Designing an antibody Fv against a plant MSP domain

Our target is the MSP domain of vesicle-associated protein 1-1 from Arabidopsis thaliana: LLTVEPLDLQFPFELKKQISCSLYLTNKTDNNVAFKVKTTNPKKYCVRPNTGVVLPRSTCEVLVTMQAQKEAPSDMQCKDKFLLQGVIASPGVTAKEVTPEMFSKEAGHRVEETKLRVTYV

We start from this antibody Fv: VH: QVQLVQSGAEVKKPGSSVKVSCKASGYTSSTIVASWVRQAPGQGLEYLGIIIPVIGLINYNEKFKGRVTITADKSTSTAYMELSSLRSEDTAVYYCARLLGEGSDNPDGLSVWGQGTMVTVSS VL: DVVMTQSPLSLPVTLGQPASISCRSSQSLLENDITTYLYWFQQRPGQSPRRLIYEVSNRDSGVPDRFSGSGSGTDFTLKISRVEAEDVGVYYCMQALQYPRTFGQGTKLEIK

Every structure and outcome here is a computed prediction, untested by experiment.

The first candidate is H:G56Q + L:N32W + L:A96W, where H: and L: mark the heavy and light chains; target residues have no prefix, and each chain is numbered sequentially. The H:G56 backbone hydrogen-bonds to S90 and R110, L:N32 touches E113 and K115, and L:A96 grazes K105. Predicted binding is essentially unchanged, so the starting design remains our reference, the best so far. L:W32 lies against K81, L83 and K115, and L:W96 reaches S104 through E106, but lost contacts, including a hydrogen bond to E113, may offset this.

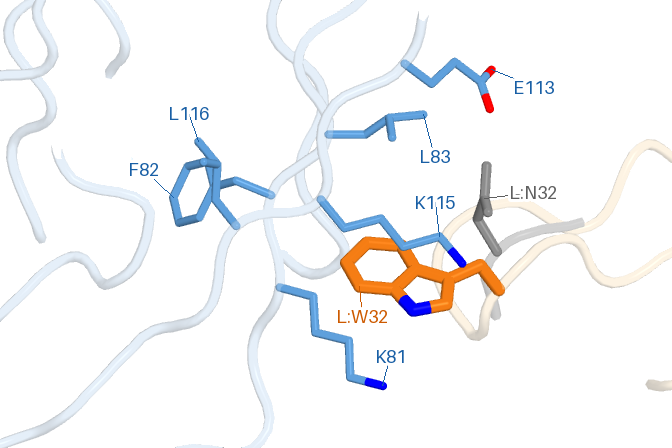
L:N32W near K81, L83, E113 and K115, with the old side chain gray, the new one orange and target residues blue. Here and below, any dashes link polar atoms that lie close in one sampled model; the text goes by what most predictions agree on, which may be fewer bonds.

Next comes H:V33T + H:L57F + H:S104D + L:E31D. H:V33 rests on E101, H:L57 spans E106, A107 and R110, H:S104 brushes P100, and L:E31 pairs with K105. This candidate scores below the reference. The antibody shifts, the phenylalanine touches only E106, and H:Y47 and H:I50 lose that glutamate. Perhaps the ring fits poorly, though we cannot separate the four swaps.

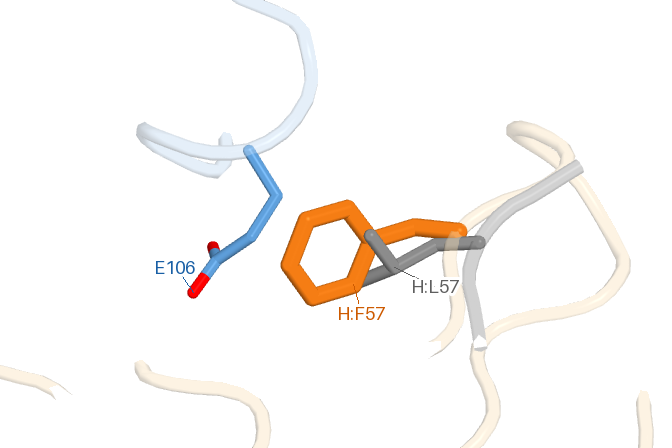
H:L57F beside E106, with the old binder laid onto the new pose.

In H:I55Q + H:R98K + H:P107L, the outgoing isoleucine sits on V87 and M102, the arginine forms a salt bridge with E101, and the proline meets P100 and S104. Predicted affinity decreases. In a shifted pose, the glutamine hydrogen-bonds to I88 and S90, while the lysine and leucine make little contact. New polar bonds apparently do not repay the lost packing and charge pairing.

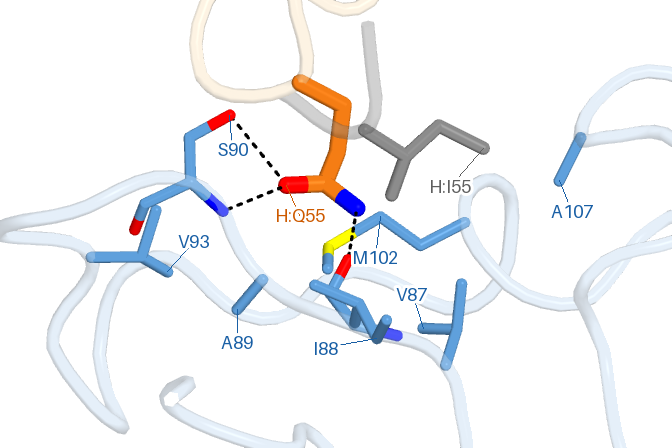
H:I55Q among V87, I88, S90 and M102.

Now consider H:L57I + L:L97V + L:Y99T. H:L57 covers E106, A107 and R110, L:L97 just reaches K105, and L:Y99 leans on E106. The result is a predicted gain, and all three swaps enter the reference. The isoleucine settles on A107, the valine stays peripheral, and the threonine hydrogen-bonds to E106. A compact hydroxyl side chain may suit that carboxylate, although its contribution is not isolated.

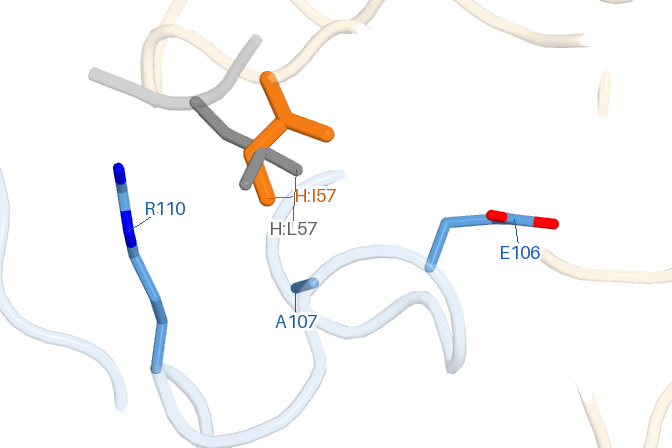
H:L57I beside E106, A107 and R110.

H:V54L lengthens a side chain nestled against V93 and M102. Predicted binding is reduced, and we keep the valine. The leucine retains M102 and bonds to S90 through its backbone, but leaves V93. Both residues are hydrophobic, so the difference probably lies in shape.

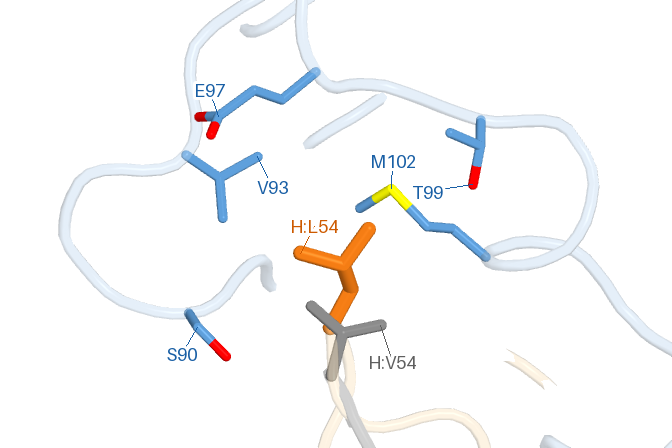
H:V54L near S90, V93 and M102.

We turn to H:L110K + L:E31H + L:D33E + L:T35D. H:L110 has no lasting target contact, L:E31 pairs with K105 but lies near the like-charged E113, L:D33 touches K81, and L:T35 hydrogen-bonds to K38. Predicted affinity increases, making this the reference. The histidine hydrogen-bonds to E113, the longer glutamate bridges K81 and K115, and the aspartate pairs with K38; H:K110 stays off the target. Better charge matching along this light-chain loop is a plausible reason.

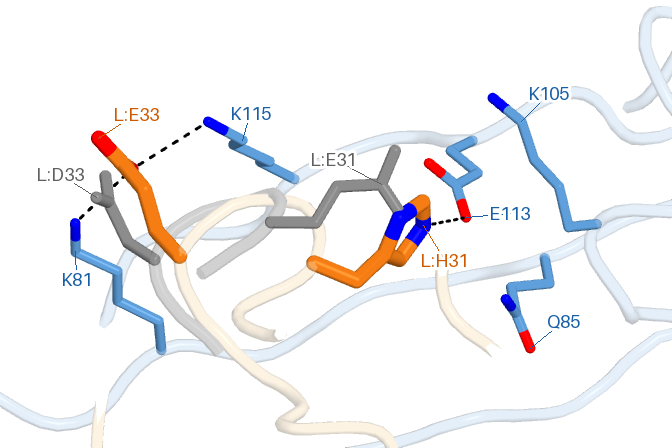
L:D33E and L:E31H with K81, K105, E113 and K115.

L:D35T restores the original threonine in place of the aspartate that now pairs with K38. It scores slightly above the reference and is carried forward. The threonine still touches K38, which forms a salt bridge with H:E102 instead. An acid at light position 35 may be dispensable when the lysine has another partner.

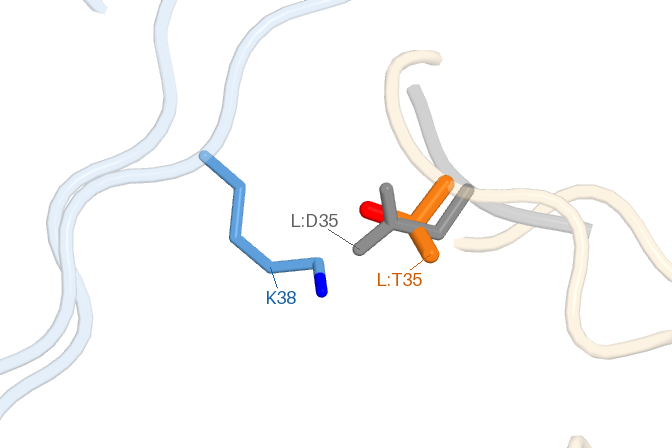
L:D35T beside K38.

With L:E33Q + L:Q98D + L:T99Q, we change the glutamate bridging K81 and K115, a glutamine skimming K105, and the threonine against K105 and E106. The predicted loss is large. L:Q33 offers only a hydrogen bond to K115, L:D98 remains marginal, and L:Q99 bonds to the K105 backbone. Losing the salt bridges is a likely contributor, though the other swaps may share the blame.

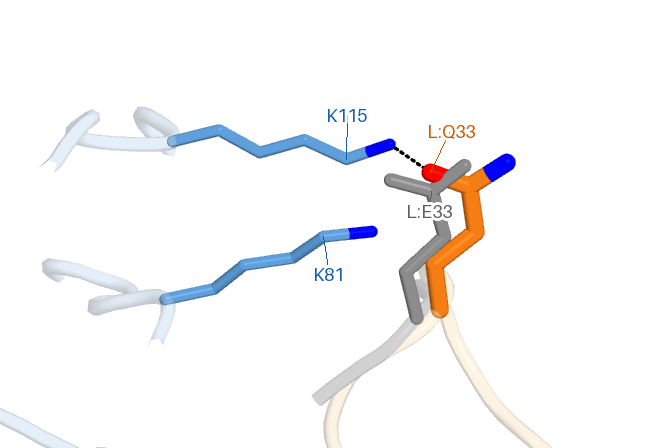
L:E33Q beside K81 and K115.

The single swap H:I52R replaces an isoleucine lying against E101 and M102. Predicted affinity decreases sharply. The arginine hydrogen-bonds to S104 and the E101 backbone and pairs with E106, but the M102 contact disappears, as does the bond from H:Y47 to E106. A long, charged side chain seems to disrupt a site suited to compact hydrophobic packing.

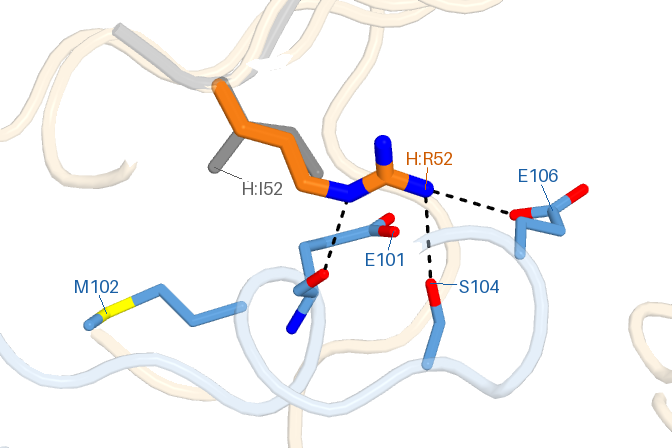
H:I52R among E101, M102, S104 and E106.

Our next candidate is H:G56Q + H:L99S + H:E102Y. The glycine grazes R110, the leucine backbone bonds to E101, and the glutamate bridges K36 and K38. It scores far below the reference. The glutamine backbone bonds to R110, the serine hardly engages, and the tyrosine meets P100, S104 and K105. Since H:G56Q also appears in an earlier neutral candidate, suspicion falls more on the lost salt bridges and E101 bond.

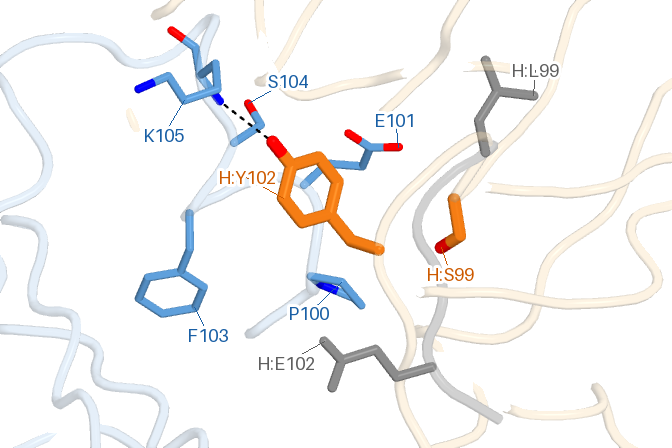
H:E102Y and H:L99S near P100, E101, S104 and K105, with the old binder laid onto the new pose.

Take H:I50R + H:I55M + H:L99Y + H:D108E. Beforehand, H:I50 touches E101 and E106, H:I55 covers V87, M102 and A107, the H:L99 backbone bonds to E101, and H:D108 meets E97. Predicted binding is greatly reduced. The methionine keeps V87 and M102, the tyrosine rests on P100 and E101, and the glutamate disengages. Again an arginine pairs with E106 while H:Y47 loses its bond there, which suggests crowding.

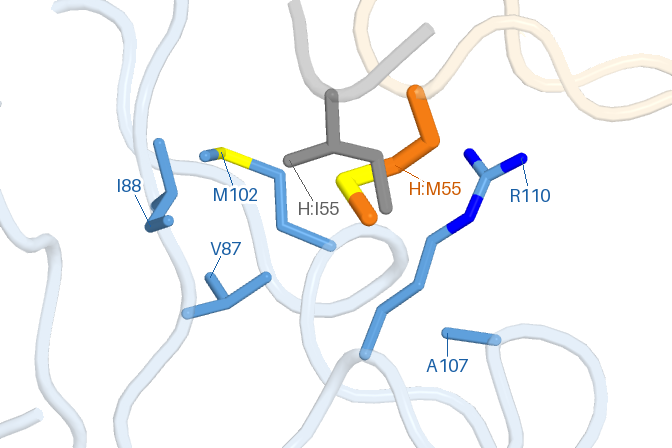
H:I55M among V87, M102, A107 and R110.

H:S29F + H:I57L + L:T99Y alters a serine bonded to E97, an isoleucine on A107 and R110, and the threonine on K105 and E106. Here we see a large predicted loss. The phenylalanine moves to T99, the leucine adds E106, and the tyrosine hydrogen-bonds along the backbone from K105 to G108. These contacts do not explain the drop, though H:I55 losing its hold on A107 and R110 may matter.

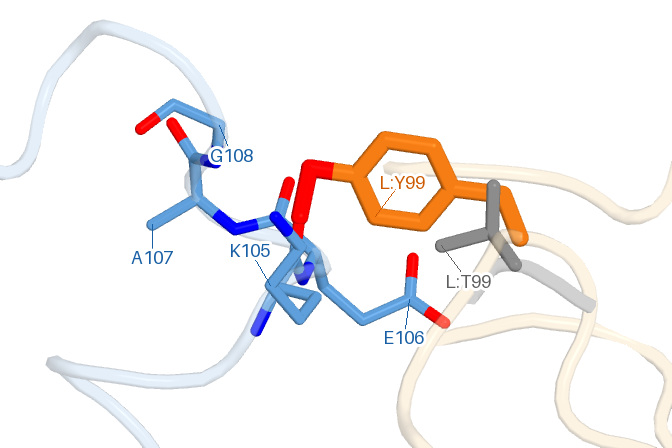
L:T99Y alongside K105, E106, A107 and G108.

In H:I57F + L:E33D + L:R101L, the isoleucine starts on A107 and R110, the glutamate bridges K81 and K115, and the arginine bridges E101 and E106. The candidate scores below the reference. Phenylalanine and aspartate preserve their predecessors' partners, whereas leucine merely rests against E106. Removing a positive charge between two target acids is the likeliest cost.

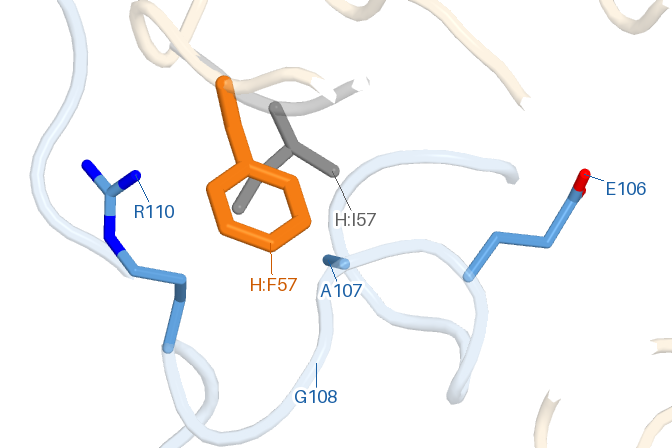
H:I57F near A107, G108 and R110.

H:E102D + L:E33D + L:T99Y shortens two glutamates, the first paired with K36 and K38, the second with K81 and K115, and replaces the threonine on K105 and E106. Predicted affinity decreases. Of those lysines, H:D102 keeps only K36 and L:D33 only K115, while the tyrosine touches just E106. Reach may matter, although L:D33 manages both of its lysines in the previous candidate.

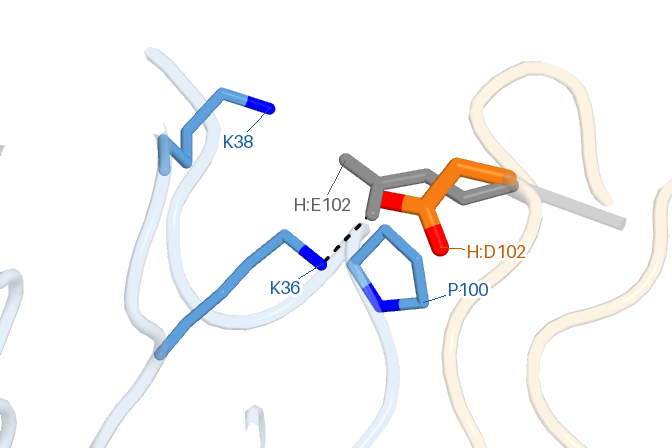
H:E102D with K36, K38 and P100.

H:I55V trims one carbon from the side chain covering V87, M102 and A107. Predicted binding is about unchanged, and the reference keeps isoleucine. Valine gives up A107 but holds V87, M102 and the backbone bond to R110, suggesting that these are the more important contacts.

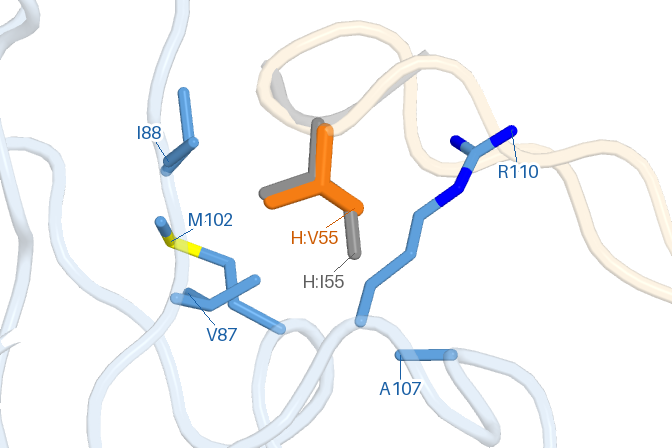
H:I55V among V87, M102, A107 and R110.

Then we have H:I57W + H:L100R + L:T99H. The outgoing isoleucine lies on A107 and R110, the leucine on E101, and the threonine on K105 and E106. This combination scores far below the reference. Tryptophan adds E106, histidine loses K105, and arginine keeps E101 but approaches the positive K38. Charge repulsion and extra bulk around E106 could both contribute.

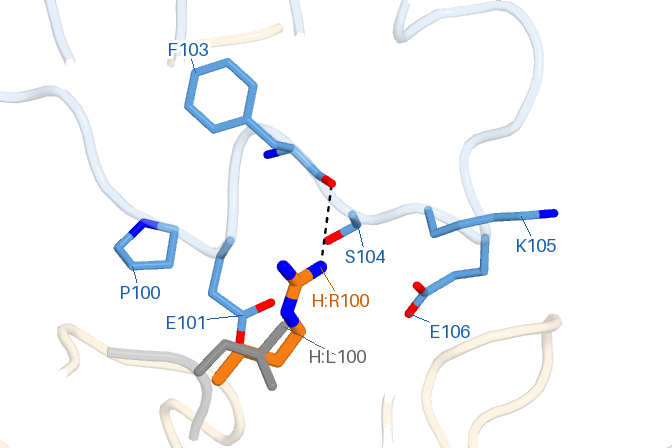
H:L100R near P100, E101 and F103.

For H:L100N + L:N58L + L:V97Q, the starting contacts are the leucine on E101 and two glancing ones, L:N58 with P42 and L:V97 with K105. Predicted affinity holds roughly steady, so the reference stands. The new asparagine lies against P100 and E101, L:L58 meets P42, and the glutamine remains peripheral. A restored salt bridge from H:R98 to E101 may balance contacts lost at H:V54.

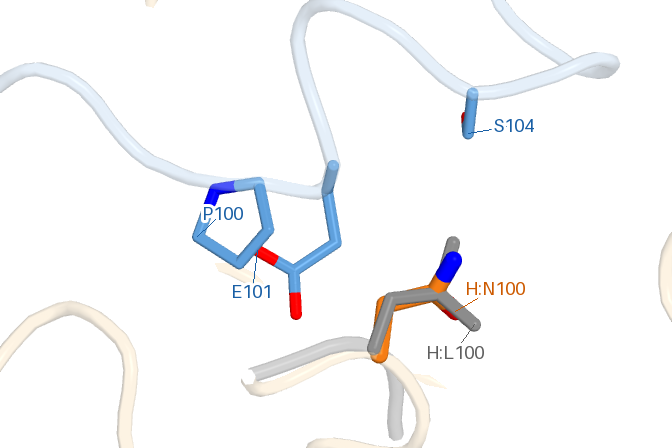
H:L100N near P100, E101 and S104.

H:I57T + L:H31E + L:T99Y replaces the isoleucine on A107 and R110, the histidine bonded to E113, and the threonine on K105 and E106. Predicted binding is much reduced. H:T57 hydrogen-bonds to R110 without the former packing, L:E31 pairs with K105 but again sits near E113, and the tyrosine scarcely reaches the target. Lost packing and renewed repulsion probably act together.

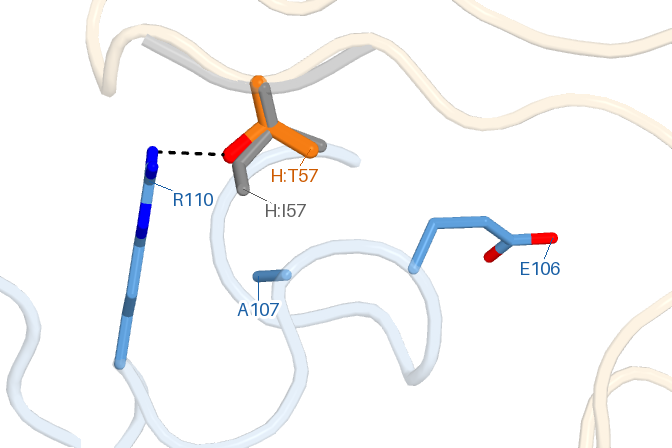
H:I57T beside E106, A107 and R110.

The best design overall is therefore the reference established by L:D35T. It carries H:L57I + H:L110K + L:E31H + L:D33E + L:L97V + L:Y99T, scores far above the start, and has a confidently predicted interface. Here is its sequence: VH: QVQLVQSGAEVKKPGSSVKVSCKASGYTSSTIVASWVRQAPGQGLEYLGIIIPVIGIINYNEKFKGRVTITADKSTSTAYMELSSLRSEDTAVYYCARLLGEGSDNPDGKSVWGQGTMVTVSS VL: DVVMTQSPLSLPVTLGQPASISCRSSQSLLHNEITTYLYWFQQRPGQSPRRLIYEVSNRDSGVPDRFSGSGSGTDFTLKISRVEAEDVGVYYCMQAVQTPRTFGQGTKLEIK

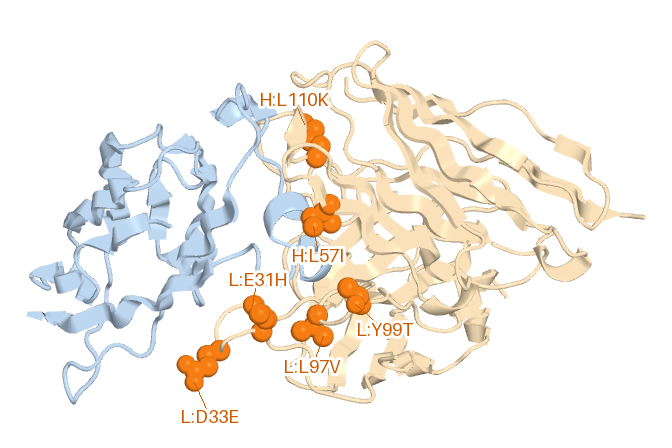
The final complex, with the target pale blue, the binder pale orange and side chains that differ from the start as orange spheres.

So what does this target want? On the surface formed by V87, V93, M102 and A107, the predictions favor compact, branched hydrophobic side chains: H:I52, H:V54, isoleucine or valine at heavy position 55, and H:I57. Around E101 and E106, they favor keeping H:Y47, H:I50 and the positive L:R101, with a small hydroxyl side chain at L:T99.

For the target's lysines, they favor glutamates, with H:E102 reaching K36 and K38 and L:E33 reaching K81 and K115. Beside E113, they prefer a hydrogen-bond donor such as L:H31 to another acid. Most of these preferences come from combined swaps, so they are less certain than those at heavy positions 52, 54 and 55.

The predictions argue against arginine at heavy positions 50, 52 and 100, against bulky rings at heavy position 57 and light position 99, and against neutralizing the residues that bridge pairs of target charges. They also counsel against adding a salt bridge for its own sake, since it may displace contacts that already fit.